Substitutions in a minibinder against a phage tail terminator-like protein

Our target is a phage tail terminator-like protein from Endozoicomonadaceae.

Here is the target sequence: MLSPVISALNQHLTGLDIGLPIAWENITPPDVSGSWLAVFFVPADTVGSTLGDTGLDQTTGFFQIDINAPIGGGWAELCKHSDYIQRSFRIGKQLIYDGHSVYITSSSRTGARVESGWYRQTVTINWLSYNRRDGLPGEFYQPAVTIDDTANSLLPDIFN

And here is the starting minibinder: DPDDERFERLYRRYRELQERLAALEYEGEGDSPPTRELYRELQRLQQEMATSDFREWFRRLQQ

This is the structural model for those sequences.
Amino acid sequence: MLSPVISALNQHLTGLDIGLPIAWENITPPDVSGSWLAVFFVPADTVGSTLGDTGLDQTTGFFQIDINAPIGGGWAELCKHSDYIQRSFRIGKQLIYDGHSVYITSSSRTGARVESGWYRQTVTINWLSYNRRDGLPGEFYQPAVTIDDTANSLLPDIFN
Amino acid sequence: DPDDERFERLYRRYRELQERLAALEYEGEGDSPPTRELYRELQRLQQEMATSDFREWFRRLQQ
């Protein structure tokens, strides 16, 4: 069940209120001269975490956010946006959409590059979600968290 | 096609890493040195997958 996962990630990104146009997957990039974002969603696999027909499956994948800045003027702003986005998807964060939970497991970013006339940096957000094998949400099951609970709180980080 | 074979290998390796990492996290081994090395490899693969060519290949795969 991947549509609620996409929705949870997109909703969280939108909720950061960065103030930049977002090119969603399969949407033509915006016709702007300033900075803008693009997203890309890659599911990996479903890994069984319990047994039987009513068990929970673990679905994993990643979500990439390209931060695009104008050549010659946008580098510092690009780095600030990349920092903010990565902190806002911090490890252990739980995102919820329509009863479906998505957990952030790790993140990284690329080095910045010139691509298609833009300075671009990509933040990669790794996620997992628990799904029932019958397609219903697994909303009462929580995955294991890292040992450092204070650094990986399941509560949203409201003080970015 | 050599590019398609490379992208398929990248995606397959990524899936293998995710399965191994998920098992290690479940067992409470998320901070171990072997686990950290696997996360570094995951990061390297995902940098290669942040290209327009990989993304186009993957979209076709998902159709």

Every structure and outcome we discuss is computed, and none is measured by experiment.

1. We begin with E25F, in the binder's first helix. This design should bind more avidly than the starting one, our initial baseline. Glu25 has no lasting contact, whereas Phe25 rests against target Thr105, Leu128 and Pro143, and its backbone hydrogen-bonds to Tyr141. Covering that largely nonpolar patch probably helps, although the binder also shifts, bringing its Tyr14 onto target Val42. This becomes the baseline.

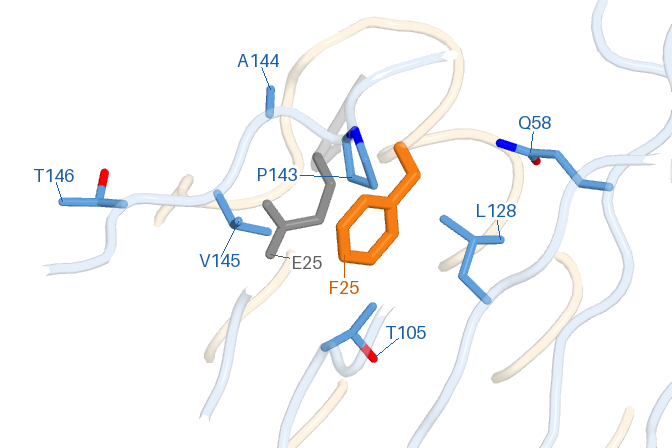
E25F, with the old side chain in gray, the new one in orange, and target residues including Thr105, Leu128 and Pro143 in blue. These views use one predicted model apiece and draw its polar contacts as dashes; the description keeps to bonds found in a majority of the models.

2. Next is A22S, in the same helix, which is predicted to bind far less tightly than the baseline. Ala22 sits against target Val47. With serine, the binder cannot be placed reliably, so we have no new contacts to read. A hydroxyl may be unwelcome beside that nonpolar side chain. We keep alanine.

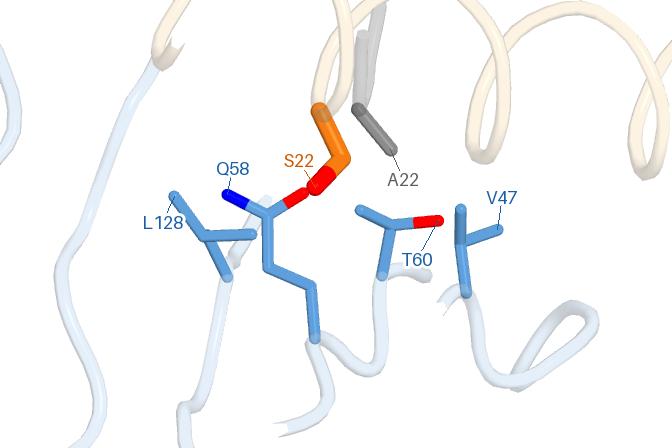
A22S laid onto the baseline pose, with target Val47, Gln58, Thr60 and Leu128.

3. For Y26F, also in the first helix, the predicted affinity improves. Both rings lie against target Ser49 and Thr50, but phenylalanine gives up tyrosine's hydrogen bond to the Ser49 backbone. That bond appears dispensable, though the contacts do not explain why losing it helps. We carry Phe26 forward.

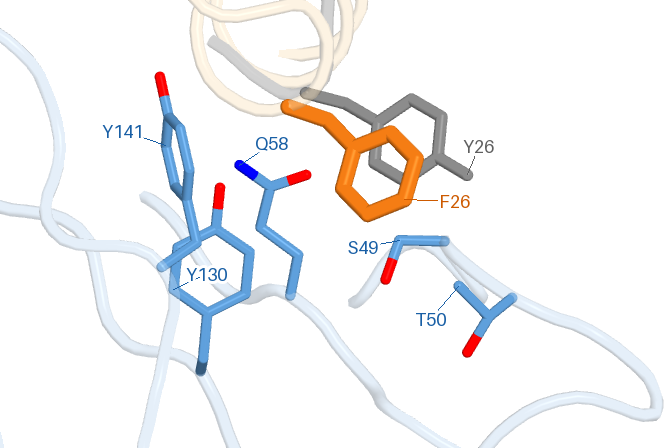
Y26F beside target Ser49, Thr50 and Gln58.

4. The binder with Q18Y should bind far less avidly than the baseline. Gln18, in the first helix, touches target Ala44 and Thr60 and hydrogen-bonds to the latter. The tyrosine design yields no trustworthy arrangement of the complex. Possibly a rigid ring cannot fit here or reproduce that bond. Gln18 stays.

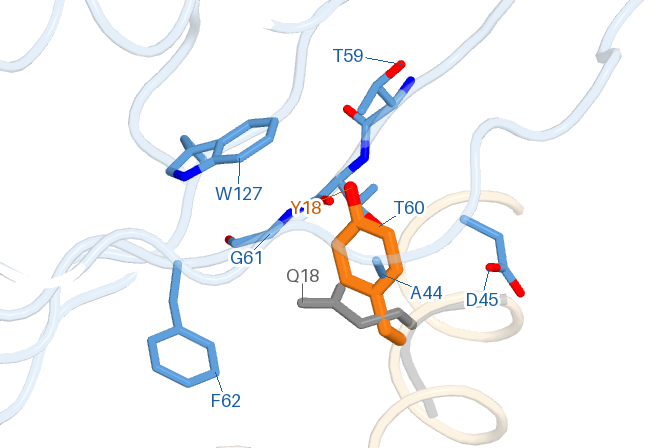
Q18Y superimposed on the baseline pose, with target Ala44, Thr60, Gly61 and Phe62.

5. In the second helix, Q43K is expected to bind about as tightly as the baseline. Glutamine and lysine both lean on target Ser108, so the added positive charge seems to bring nothing useful. We retain glutamine.

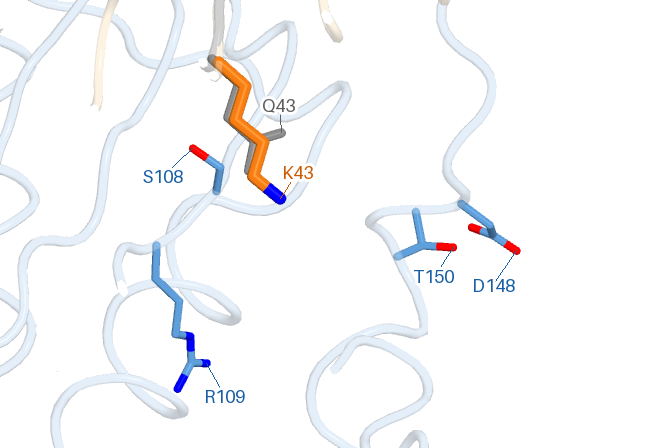
Q43K near target Ser108, Arg109 and Asp148.

6. For D31Y, in the loop between the first two helices, the computed affinity holds steady. Asp31 touches target Ala144 and Val145, while Tyr31 meets Ile91 and hydrogen-bonds to the Thr105 backbone. This looks like an even trade of contacts, and we leave the baseline alone.

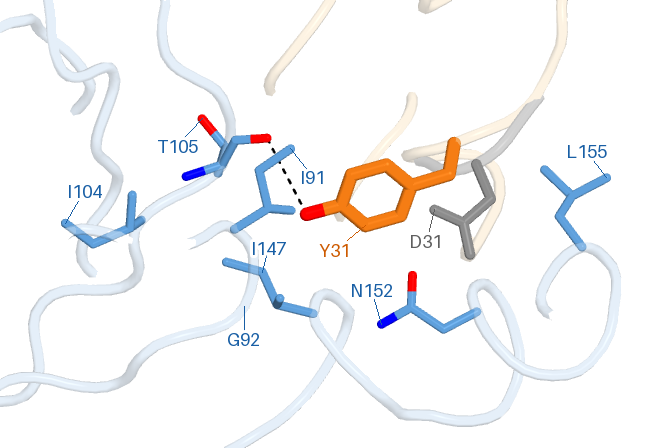
D31Y with target Ile91, Gly92 and Thr105.

7. The binder with E29H, in that same loop, should bind about as avidly as the baseline. Neither side chain makes a persistent contact with the target, which plausibly explains the indifference. Glu29 remains.

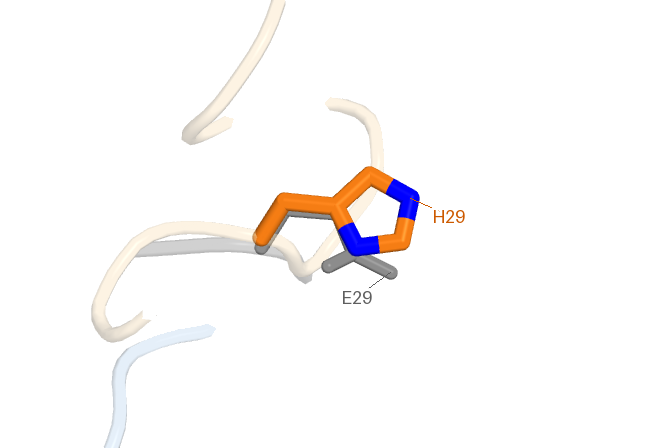
E29H, with no target residue close enough to draw.

8. Now take E19R+F58Y, a design predicted to bind more tightly than the baseline. In the first helix, Glu19 has no stable partner, but Arg19 forms a salt bridge with target Asp45. In the third, Phe58 touches target Val42, and Tyr58 reaches Phe40 as well. Complementary charge and broader aromatic contact could each help, and we cannot divide the credit. Both substitutions join the baseline.

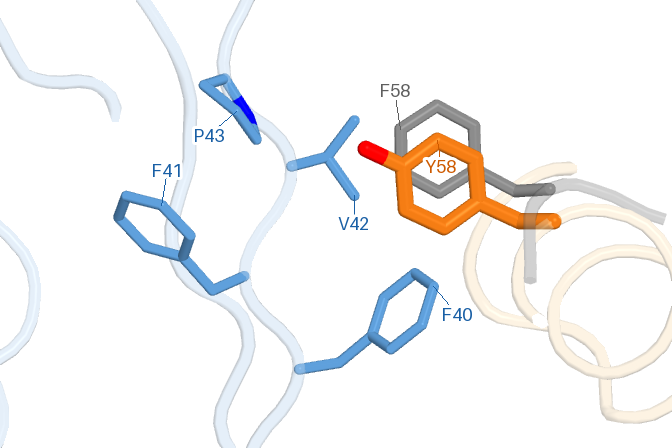
F58Y beside target Phe40, Phe41, Val42 and Pro43.

9. For Q47E+R55Y, the predicted affinity declines. In the second helix, Gln47 only grazes target Thr110, and Glu47 settles against it. In the third, Arg55 lies on target Phe40, hydrogen-bonds to Gln64 and forms a salt bridge with Asp66. Tyr55 keeps Phe40 but trades those polar partners for a hydrogen bond to target Glu25. The binder also moves, and its Ser52 loses hold of target Glu115. We might suspect the lost salt bridge, but this pair cannot isolate it. Neither substitution is kept.

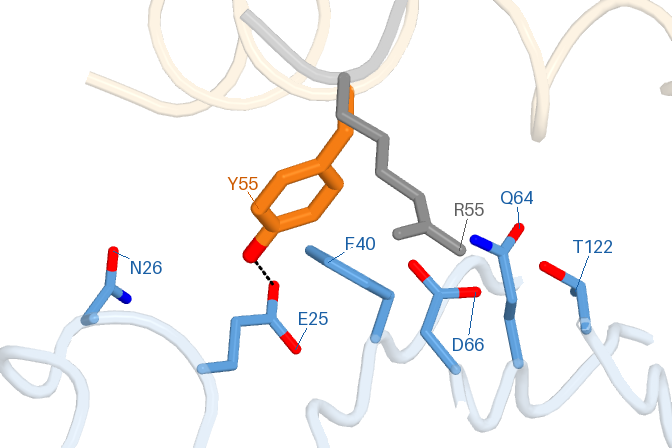
R55Y within the paired design, with target Glu25, Phe40, Gln64 and Asp66.

10. The binder with R55Y alone should bind far less avidly than the baseline. The pose shifts, and Tyr55 contacts target Phe40 and Val42 without replacing arginine's bonds to Gln64 and Asp66. Nonpolar contact seems a poor exchange for that polar network. By comparison, Q47E apparently softens the damage, though that need not make it useful alone. We keep Arg55.

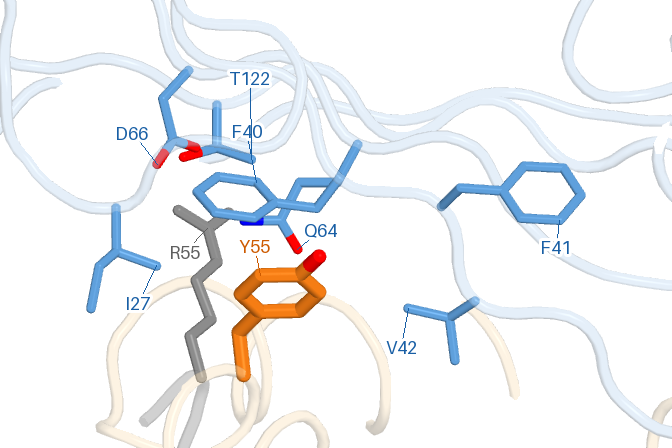
R55Y alone, with target Phe40, Val42, Gln64 and Asp66.

11. Back in the first helix, Q18L is expected to bind much less tightly than the baseline. Leucine still touches target Ala44 and Thr60 and adds Gly61, but its side chain cannot hydrogen-bond to Thr60. Binder Tyr39 also loses its bond to target Thr105. Together with Q18Y, this suggests that glutamine's polar amide matters beyond filling space, so Gln18 remains.

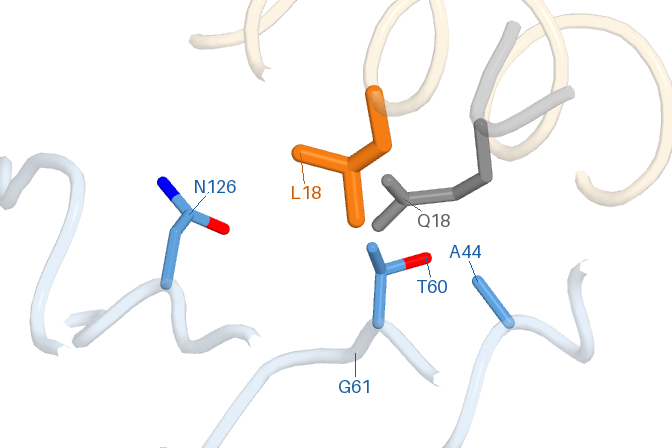
Q18L among target Ala44, Thr60 and Gly61.

12. For R15K+Y58I, the modelled affinity falls sharply. In the first helix, Arg15's salt bridge with target Asp45 gives way to a lysine contact with Ala44. In the third, Ile58 loses the ring's contacts with target Phe40 and Val42, perhaps because it is too short. Either loss could matter on this evidence, and we adopt neither substitution.

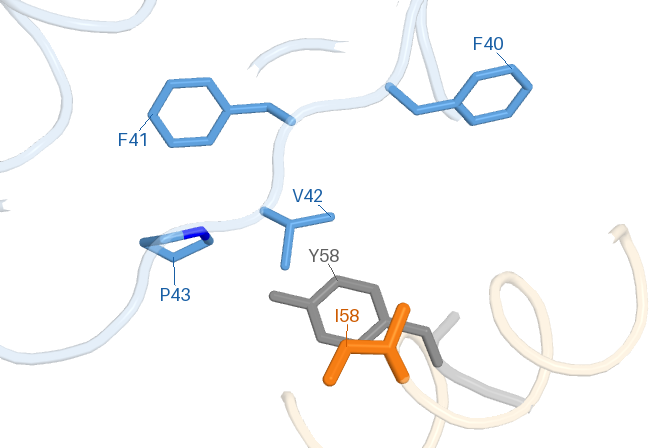
Y58I with target Phe40, Phe41, Val42 and Pro43.

13. The binder with Y11F, in the first helix, should bind much less avidly than the baseline. Tyr11 only brushes target Val42 and Pro43, whereas Phe11 presses against Val42 and Ala44. But the binder repositions, its Tyr14 leaving target Val42 and its Arg15 losing the salt bridge to Asp45. A local gain in contact may therefore come at the neighbors' expense. Tyr11 stays.

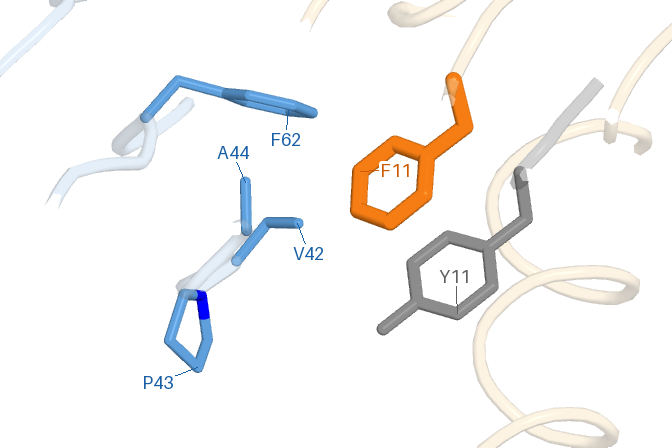
Y11F near target Val42, Pro43, Ala44 and Phe62.

14. On its own, R15K is predicted to bind about as tightly as the baseline. The salt bridge with target Asp45 dwindles to a glancing contact, perhaps tolerated because binder Arg19 also pairs with Asp45. This points to Y58I as the likely source of the loss in design 12. We stay with Arg15.

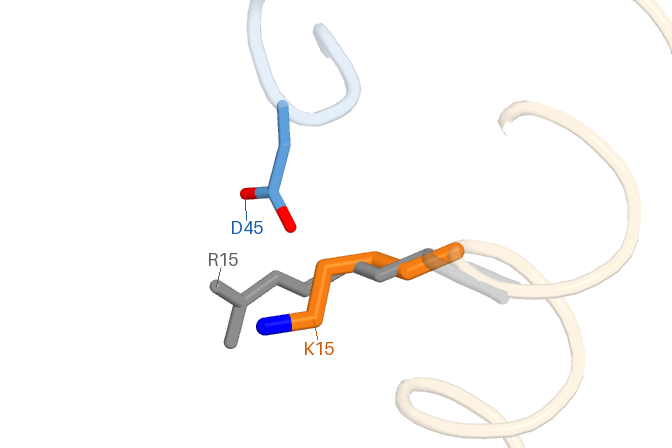
R15K beside target Asp45.

15. For G30M, in the loop, the computed affinity declines. Neither residue holds a contact with the target, yet binder Gln18 and Tyr39 lose their respective hydrogen bonds to target Thr60 and Thr105. Local contacts do not explain this; glycine may permit a turn that positions the helices. We retain it.

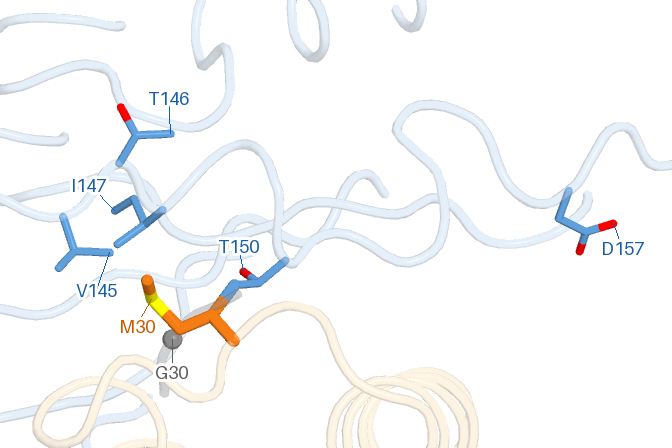
G30M with target Val145, Thr146 and Ile147.

16. The binder with Q46N should bind far less avidly than the baseline. From the second helix, Gln46 lies against target Phe62 and Thr124 and hydrogen-bonds to Asn126, while its backbone bonds to Gln64. Asparagine keeps only Thr124 and Asn126, and the binder shifts, breaking Gln18's bond to target Thr60. The same amide sits on a chain one carbon shorter, so reach is probably the issue. Gln46 stays.

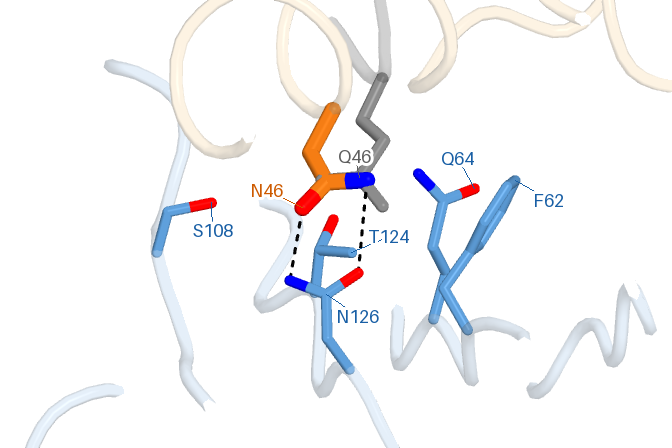
Q46N among target Phe62, Gln64, Thr124 and Asn126.

17. One turn along, A50N is expected to bind much less tightly than the baseline. Ala50 touches target Thr122, and its backbone hydrogen-bonds to Arg113. Asparagine gains contact with Gln64 and a bond to Thr122 but loses Arg113. The backbone bonds from binder Gln46 and Ser52 to target Gln64 and Glu115 also go. The larger side chain seems to crowd a close fit, and we keep alanine.

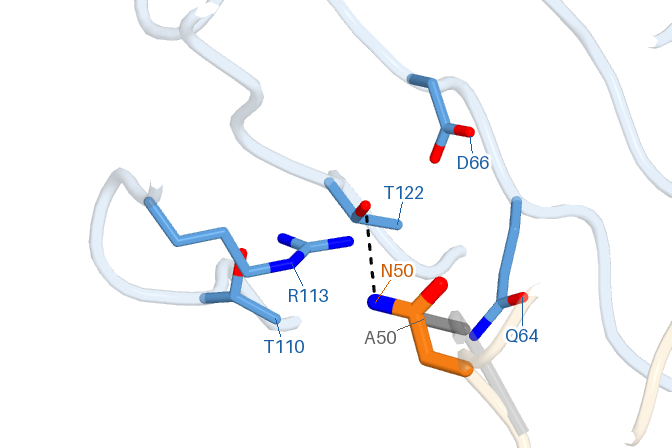
A50N near target Gln64, Arg113 and Thr122.

18. For F26R, in the first helix, the predicted affinity holds steady. Arginine keeps the contact with target Ser49, gives up Thr50, and reaches Val47 and Gln58, hydrogen-bonding to the latter. The new contacts seem to offset the losses, suggesting that a ring is not essential here. The baseline keeps Phe26.

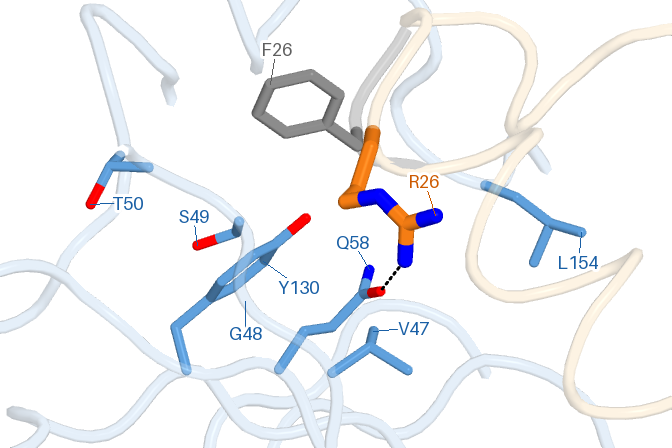
F26R with target Val47, Ser49, Thr50 and Gln58.

The best design overall is design 8, carrying E19R+E25F+Y26F+F58Y. It is predicted to bind far more tightly than the starting binder, through a confidently modelled interface.

Here is its sequence: DPDDERFERLYRRYRELQRRLAALFFEGEGDSPPTRELYRELQRLQQEMATSDFREWYRRLQQ

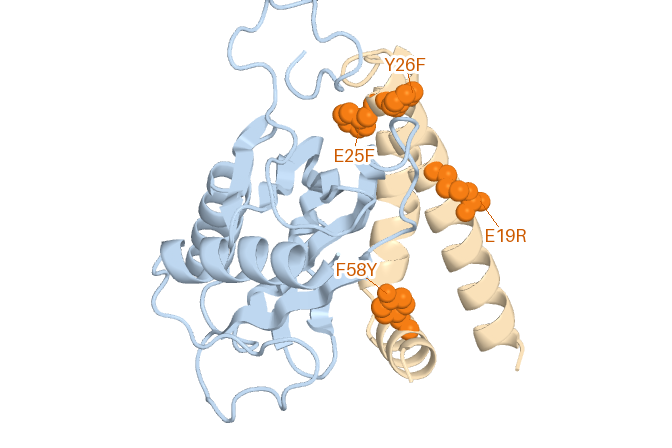
The whole final complex, with the target in pale blue, the binder in pale orange, and the side chains changed by E19R+E25F+Y26F+F58Y as orange spheres.

So what does this target want? The predictions favor helices laid across its strands, held by well-fitted polar side chains. These are glutamine at binder position 18 for target Thr60, glutamine at 46 to span target Phe62 and Asn126, and arginine at 55 for target Gln64 and Asp66. Binder Tyr14, Tyr39, Met49 and Ser52 also line the interface, though no substitution tests them.

Around that center, the predictions favor phenylalanine at binder position 25 against target Thr105 and Leu128, an aromatic ring at 58 by target Phe40 and Val42, and probably a positive charge near target Asp45. At binder position 26, phenylalanine is preferred to tyrosine, and arginine does about as well as phenylalanine. Positions 15, 29, 31 and 43 tolerate the single substitutions tried.

They also favor leaving the binder's Ala22, Ala50 and Gly30 small and its Tyr11 in place. What they discourage is shortening Gln46, replacing Gln18 or Arg55 with largely nonpolar bulk, or gaining a local contact at the cost of the hydrogen bonds around it.